Target, the mitochondrial small ribosomal subunit protein uS2m of a flowering plant: MTIHAAVIQKLLNTGAHLGRRAAEHHFKQYAYGTRNGMTIIDSDKTLICLRSAAHFVANLAHMRGNIFFVNTNPLFDEIIELTSRRIQGDSYNHNRAMNLWKMGGFLTNSYSPKKFRSRHKKLCFGPTTMPDCVVVFDSERKSSVILEASKLQIPVVAIVDPNVPLEFFEKITYPVPARDSVKFVYLFCNVITKCFVAEQMKLGIKEGSNEDLMKDLAA

Starting design, a three-helix minibinder of 66 residues: MSESERLLLKFLPLFDKFFKEADKLLEYAENNGRYSEEDFEKADKSFDKINLDEFFDLFDEELEEQ

Predicted starting complex, target first:
């Protein structure tokens, strides 16, 4: 382990390197080693992948793209909502009824009514504005939203666990190899949100100066 | 020590501060079933002090050196 690697592990301080399970073959590129049959994830790889995802979402914000957060673990719902509430305008779509994404056709057939699974049997529709990126926070790998996003050529940013099935891994554009502890999810959501919002603010500053630019061109 | 290593050491206390505030936020939520707005604001402000562009540029320099 290099001195840089040791410092990086301290900086993560989230347990993100402590994978729960043995790595699938396609995940081994992110593995540092094993401990008691569980994967030790290389923290350098986690941060490199996180940077790539952050760069992508900043570029997305620059192009005024829409970002959509998908989460199945209730433990993450509130912290994701609190962290992401800074994202402004129609650029953000966080729906607390995200369990609807488990139903087929959430993205590919969004205008068809879908029944809420609660006892209230409320009719629900998928998103009316298509996302330009889908961010997946938890380790559940059975989400049809990843498959649907792939069919629509919508990039997917996702936290991936060592046992991620190959079928899903191949369809994740920006995988971030890490244990999905609440603490890491909070860090991850902070990075994604702050990079997106920082670019939104830059666009707002430029838009606020357009009147001055138009005066200069007219002179 | 390289300039990249000095920059990494610059970030250690900033991340330590963030994780300490994050621990308080998460402990409150675990005990109370909801997040404290005050604890969230403190953790949020501590994270804002971290220059992510500078931090991620450091990894580019480290990769080139290897």
């Amino acid at each position: 382990m290099t001195i840089h690697a040791a410092v990086i592990q301290k900086l993560l301080n989230t347990g993100a390197h402590l994978g729960r399970r043995a790595a699938e073959h396609h995940f081994k590129q992110y593995a540092y080693g094993t401990r008691n049959g569980m994967t030790i994830i290389d923290s350098d790889k986690t941060l490199i992948c996180l940077r790539s995802a952050a760069h992508f979402v900043a570029n997305l914000a620059h192009m005024r793209g829409n970002i959509f957060f998908v989460n199945t673990n209730p433990l993450f719902d509130e912290i994701i909502e609190l962290t992401s509430r800074r994202i402004q305008g129609d650029s953000y779509n966080h729906n607390r009824a995200m369990n609807l994404w488990k139903m087929g056709g959430f993205l590919t057939n969004s205008y068809s009514p879908k029944k809420f699974r609660s006892r209230h049997k409320k009719l629900c529709f998928g998103p009316t504005t298509m996302p330009d990126c889908v961010v997946v926070f938890d380790s559940e790998r059975k989400s049809s939203v990843i498959l649907e996003a792939s069919k629509l050529q919508i990039p997917v940013v996702a936290i991936v666990d060592p046992n991620v099935p190959l079928e899903f891994f191949e369809k994740i554009t920006y995988p971030v190899p890490a244990r999905d502890s609440v603490k890491f999810v909070y860090l991850f959501c902070n990075v994604i949100t702050k990079c997106f919002v920082a670019e939104q603010m830059k666009l707002g500053i430029k838009e606020g100066s357009n009147e001055d630019l138009m005066k200069d061109l007219a002179a | 020590m390289s300039e990249s290593e000095r920059l990494l050491l610059k970030f250690l206390p900033l991340f330590d501060k963030f994780f300490k505030e994050a621990d308080k936020l998460l402990e409150y939520a675990e005990n109370n079933g909801r997040y404290s707005e005050e604890d969230f604001e403190k953790a949020d402000k501590s994270f804002d002090k971290i220059n992510l562009d500078e931090f991620f540029d450091l990894f580019d320099e480290e990769l080139e050196e290897q």

The site was mostly helical. Nonpolar and aromatic target residues, including Leu11, Leu47, Leu82, Tyr186 and Val191, lay among the basic Arg51, Arg85, Arg86, Lys183 and Lys194, with acidic Glu78 beside a binder loop. All structures and binding effects here were computed rather than measured, and could be mistaken. Each design was made from the best design so far, and its replacements were kept only if predicted binding improved.

The first replacement was Phe56Tyr, in binder helix 3, where the phenylalanine lay against target Arg51 and Val191. Predicted affinity was much lower than for the starting design. The tyrosine still touched Arg51 but lost Val191, suggesting that a hydroxyl was poorly accommodated beside this nonpolar patch.

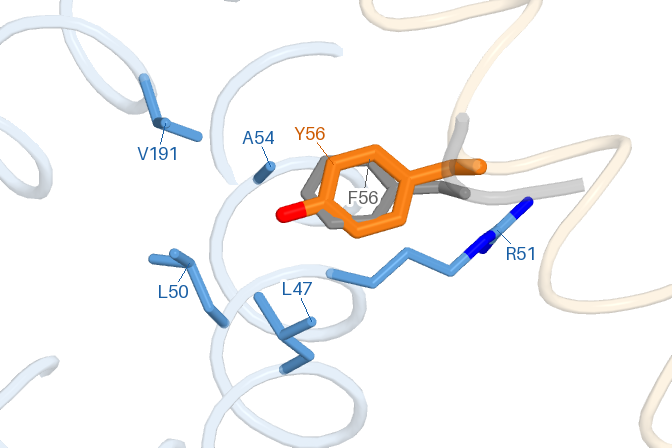
Phe56Tyr, with the old side chain gray, the new one orange, and target residues including Arg51 and Val191 blue. Each close-up shows one of several predicted models, with close polar atoms joined by dashes; the text counts only contacts that most of the models share.

Asp23Asn/Leu52Glu/Glu65Gln came next. In helix 1, Asp23 had formed a salt bridge with target Lys183; in helix 3, Leu52 had touched target Val191 and Glu65 had no lasting partner. The design was predicted to bind much more weakly and could not be placed reliably on the target. Losing a charge pair and putting a carboxylate against valine were both plausible causes.

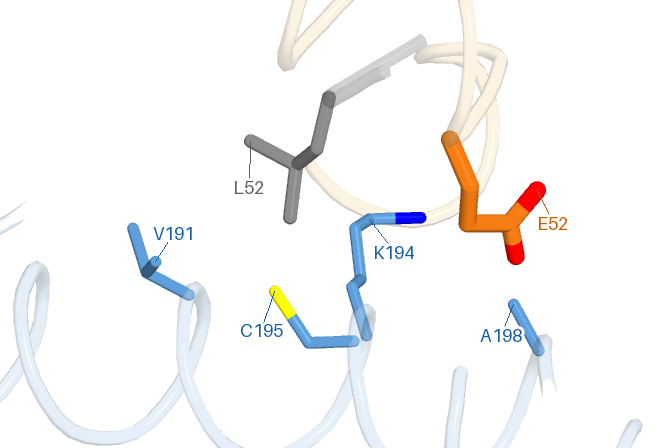
Leu52Glu near target Val191, Lys194 and Cys195.

Phe15Met/Phe55Val/Phe56Gln exchanged aromatic residues in helices 1 and 3. Phe15 had contacted target Leu11, Phe55 target Leu11 and Leu47, and Phe56 target Arg51 and Val191. Predicted affinity fell far below that of the start, and the bound arrangement was uncertain. The smaller or more flexible side chains probably covered the nonpolar surface less well, though no single replacement could be blamed.

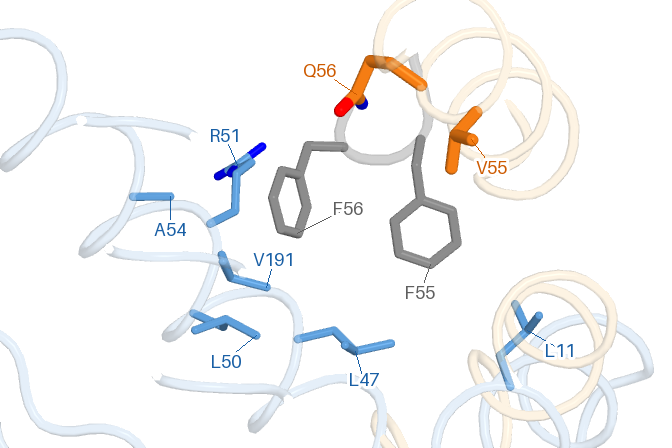
Phe56Gln and Phe55Val overlaid on the earlier design's pose, near target Leu11, Leu47, Arg51 and Val191.

In Phe11Leu/Ala22Gly/Glu37Asp, the old helix 1 residues Phe11 and Ala22 had grazed target Leu11 and rested on target Tyr186, respectively, while Glu37 in helix 2 had paired with target Arg85. This design was predicted to bind more weakly. Binder Leu11 and Asp37 held no steady contacts, and Gly22 scarcely reached Tyr186. Aspartate may have been too short for the salt bridge, and glycine may have loosened its helix.

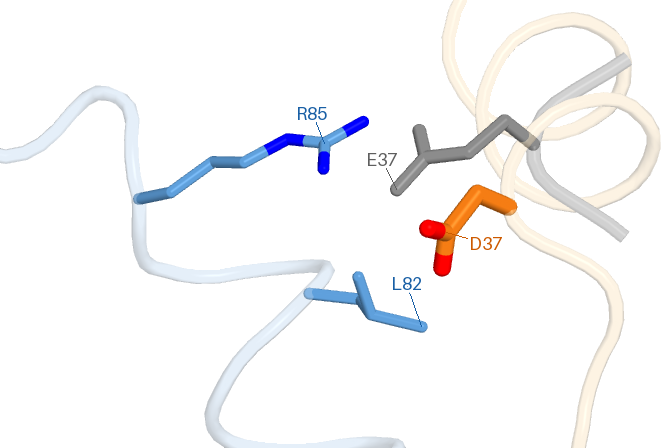
Glu37Asp beside target Leu82 and Arg85.

Tyr35Glu changed a binder loop residue that lay across target Glu78, Ile79 and Leu82 and made a backbone hydrogen bond to Glu78. The result was a much lower predicted affinity. The glutamate still touched Leu82 but sat close to Glu78, so charge repulsion probably compounded the loss of ring packing.

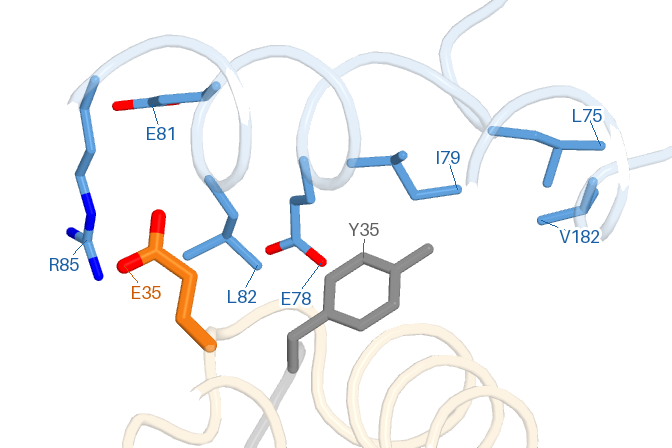
Tyr35Glu among target Glu78, Ile79 and Leu82.

Leu12Ala/Tyr35Ile/Ser46Leu altered the same tyrosine, along with binder Leu12, which had touched target Leu11, and Ser46, which had no regular partner. It was predicted to bind more weakly than the start. Ile35 preserved the tyrosine's contacts, Ala12 touched target Lys10 instead, and Leu46 remained unengaged. Reduced bulk at position 12 or 35 could have been responsible.

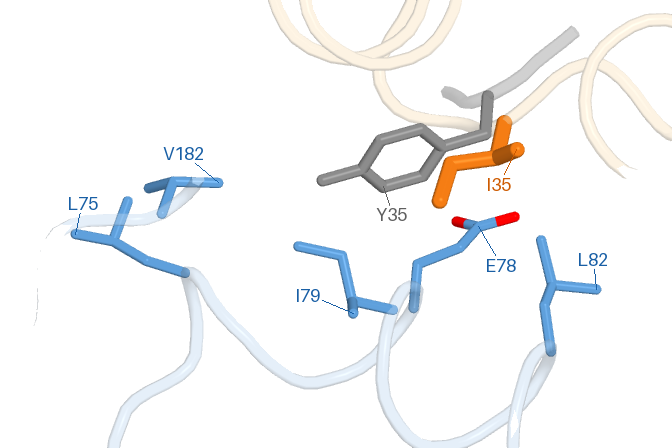
Tyr35Ile with target Glu78, Ile79 and Leu82.

Tyr35Arg put a positive charge where the ring had met target Glu78, Ile79 and Leu82. Predicted affinity was much lower. The arginine kept the backbone hydrogen bond and gained a salt bridge to Glu78, but left Ile79 and Leu82. A complementary charge apparently could not substitute for nonpolar packing here.

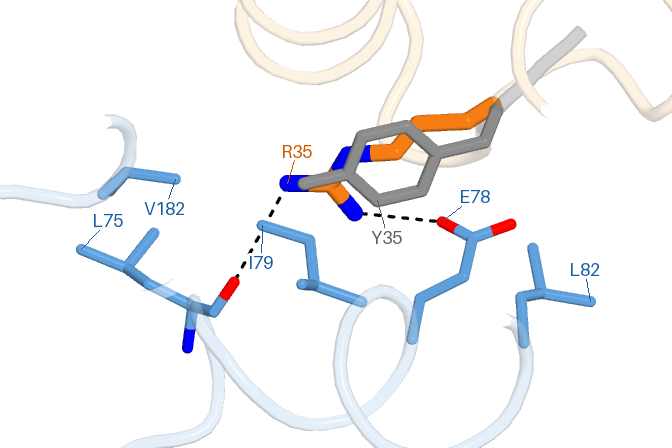
Tyr35Arg near target Glu78, Ile79 and Leu82.

Asp53Glu lengthened a helix 3 residue that had no persistent contact with the target. The design was predicted to bind more tightly, and it displaced the start as the best design so far. Glu53 also lacked a partner. Elsewhere, binder Glu41 paired with target Arg85 and binder Asp60 settled against target Arg51. The contacts gave no direct explanation, although glutamate's greater helix propensity may have helped.

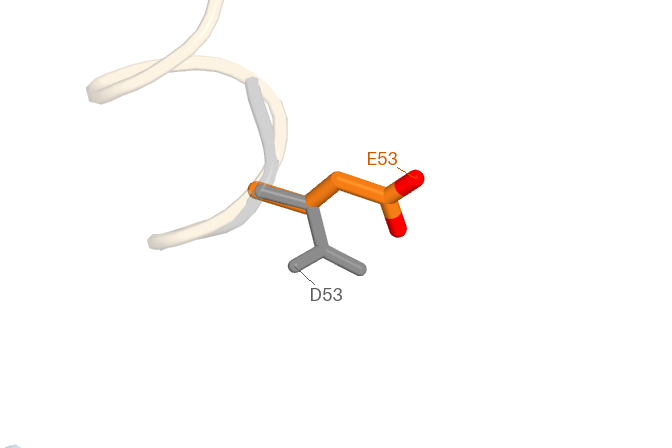
Asp53Glu, with no target residue close enough to draw.

On that background came Phe18Tyr/Asp44Phe/Asp60Glu, one replacement in each helix. Binder Phe18 had touched target Tyr186, while binder Asp44 and Asp60 had formed salt bridges with target Arg86 and Arg51, respectively. Predicted affinity was higher, and all three were carried forward. Tyr18 kept Tyr186, reached target Leu187 and hydrogen-bonded to target Asn190; Phe44 lay against Arg86; Glu60 retained the Arg51 bridge. The new hydrogen bond and ring packing were likely contributors, but their shares could not be separated here.

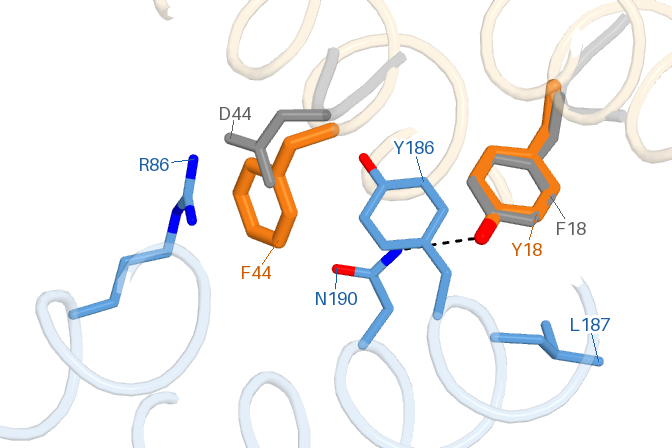
Asp44Phe and Phe18Tyr with target Arg86, Tyr186, Leu187 and Asn190.

Tyr18Val then replaced the residue contacting target Tyr186, Leu187 and Asn190. Compared with the best design so far, it was predicted to bind more weakly. Valine held none of those contacts, presumably for lack of reach. This supported a role for the tyrosine without distinguishing its ring from its hydroxyl.

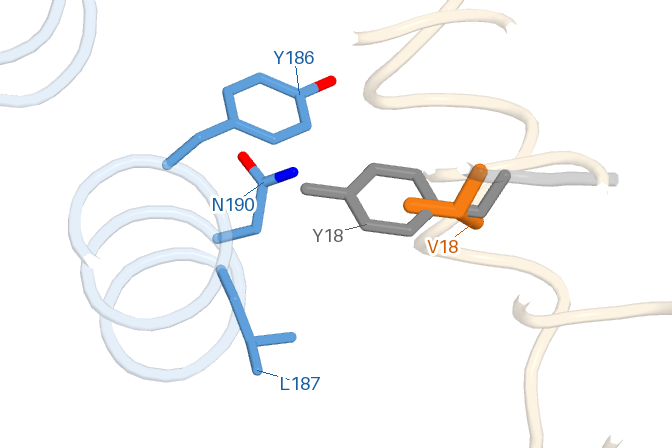
Tyr18Val opposite target Tyr186, Leu187 and Asn190.

Phe44Leu exchanged the helix 2 ring resting on target Arg86 for a branched side chain. Predicted affinity dropped. Leucine still touched Arg86, while binder Asp48 switched its salt bridge from target Lys194 to Arg86. A flat ring may have suited the arginine better, perhaps through a cation–π interaction.

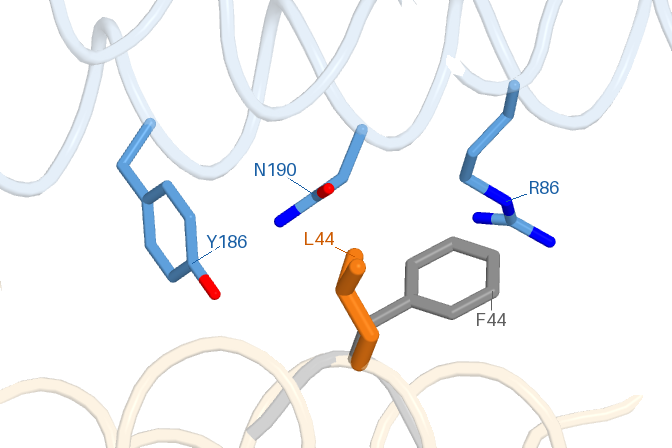
Phe44Leu beside target Arg86, Tyr186 and Asn190.

Leu26Phe enlarged a helix 1 residue that touched target Val182 and Lys183. The design was predicted to bind more weakly. Phenylalanine kept both neighbors and added target Ile79 and Tyr186, so the contacts did not explain the result; crowding was one possibility.

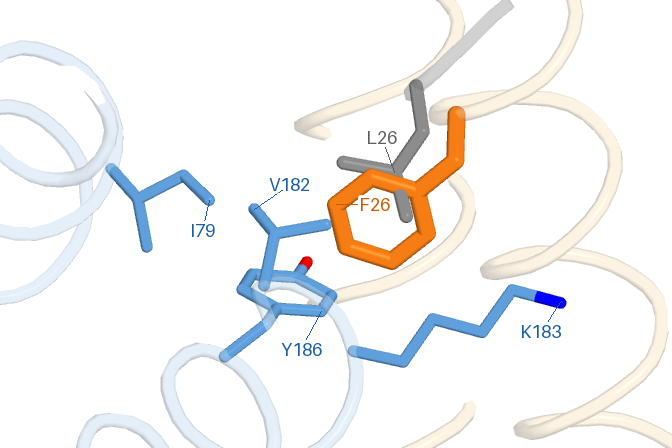
Leu26Phe among target Ile79, Val182, Lys183 and Tyr186.

Leu8Ala/Phe40Tyr/Phe47Met involved binder Leu8, which only brushed target Val7, and two helix 2 rings. Phe40 had lain against target Leu82, Thr83 and Tyr186, and Phe47 against target Leu187, Asn190, Val191 and Lys194. A lower predicted affinity followed. Ala8 had no stable contact, Met47 lost Leu187, and Tyr40 traded Thr83 for target Ile79 and Arg86, adding a backbone hydrogen bond to Tyr186. Disturbed packing at either ring seemed plausible, but no replacement was tested alone.

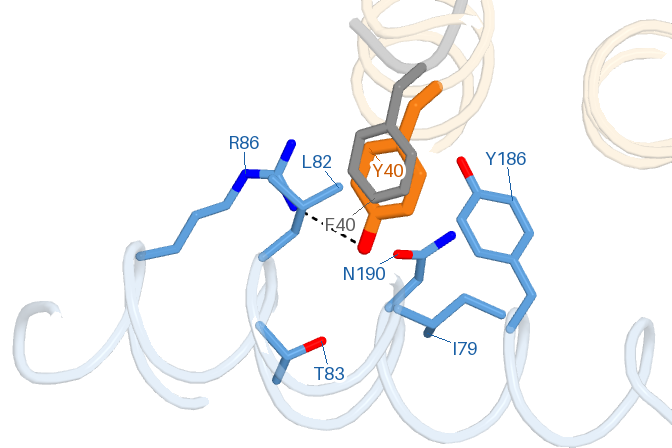
Phe40Tyr with target Ile79, Leu82, Thr83, Arg86 and Tyr186.

Ile50Val trimmed a binder loop residue that made a backbone hydrogen bond to target Lys194. It was predicted to bind much more weakly. That bond survived, although the backbone hydrogen bond between binder Phe56 and target Arg51 disappeared. Local contacts did not account for so large an effect; isoleucine may have helped position helix 3 from within the binder.

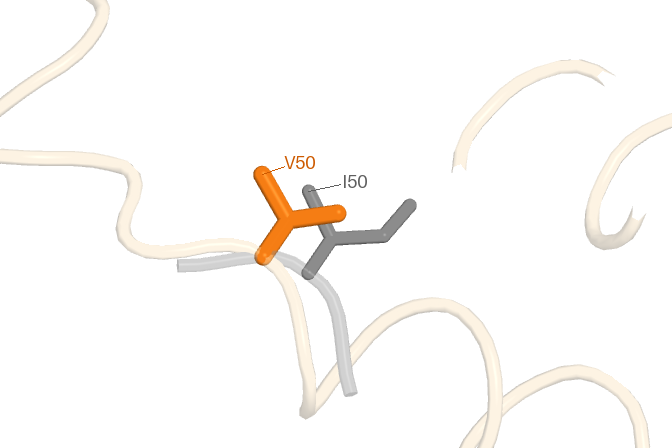
Ile50Val, with no target residue near enough to show.

Asp57Ala replaced a helix 3 residue that formed a salt bridge with target Arg51. Predicted affinity was lower. Alanine made only glancing contact with the arginine, suggesting that the charge pair had been useful even with binder Glu60 sharing the same partner.

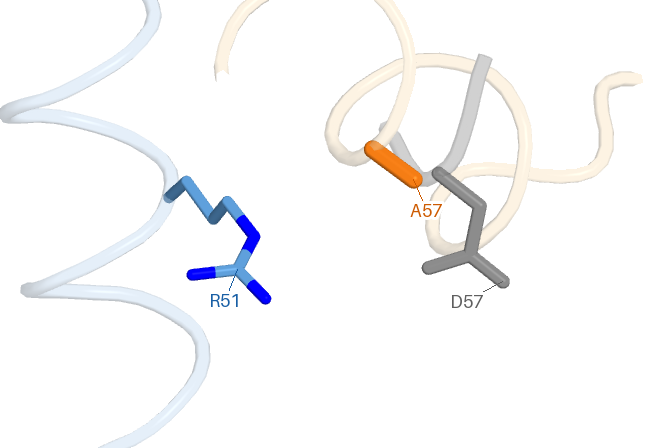
Asp57Ala beside target Arg51.

The best design overall carried Phe18Tyr/Asp44Phe/Asp53Glu/Asp60Glu. It was predicted to bind much more tightly than the start, with a confidently modelled interface.

Its sequence: MSESERLLLKFLPLFDKYFKEADKLLEYAENNGRYSEEDFEKAFKSFDKINLEEFFDLFEEELEEQ

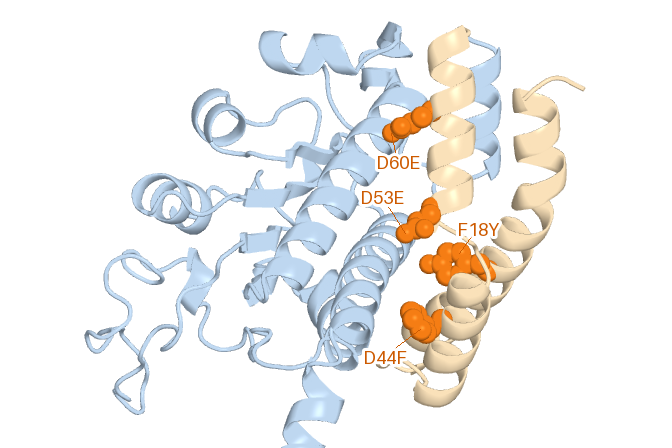
The final complex, with the target pale blue, the binder pale orange, and side chains that differ from the start as orange spheres.

The predictions favored a broad aromatic face edged with acidic residues. Binder Tyr18, Ala22, Phe40 and Phe47 covered the target helix running from Tyr186 to Lys194, with Tyr18 also hydrogen-bonding to Asn190. Tyrosine suited binder position 35 over target Ile79 and Leu82, and phenylalanine was preferred to leucine at 44 and to tyrosine at 56, each against a target arginine. Binder Asp23, Glu37, Asp48, Asp57 and Glu60 matched the target's basic residues, while Ile50 and Glu53 appeared to help indirectly, possibly by supporting the fold.

The same predictions argued against either charge at binder position 35, smaller side chains at 18 or 50, and loss of the acid at 57. Extra contacts were no guarantee of improvement: at position 26, leucine was favored over a phenylalanine that touched more of the target.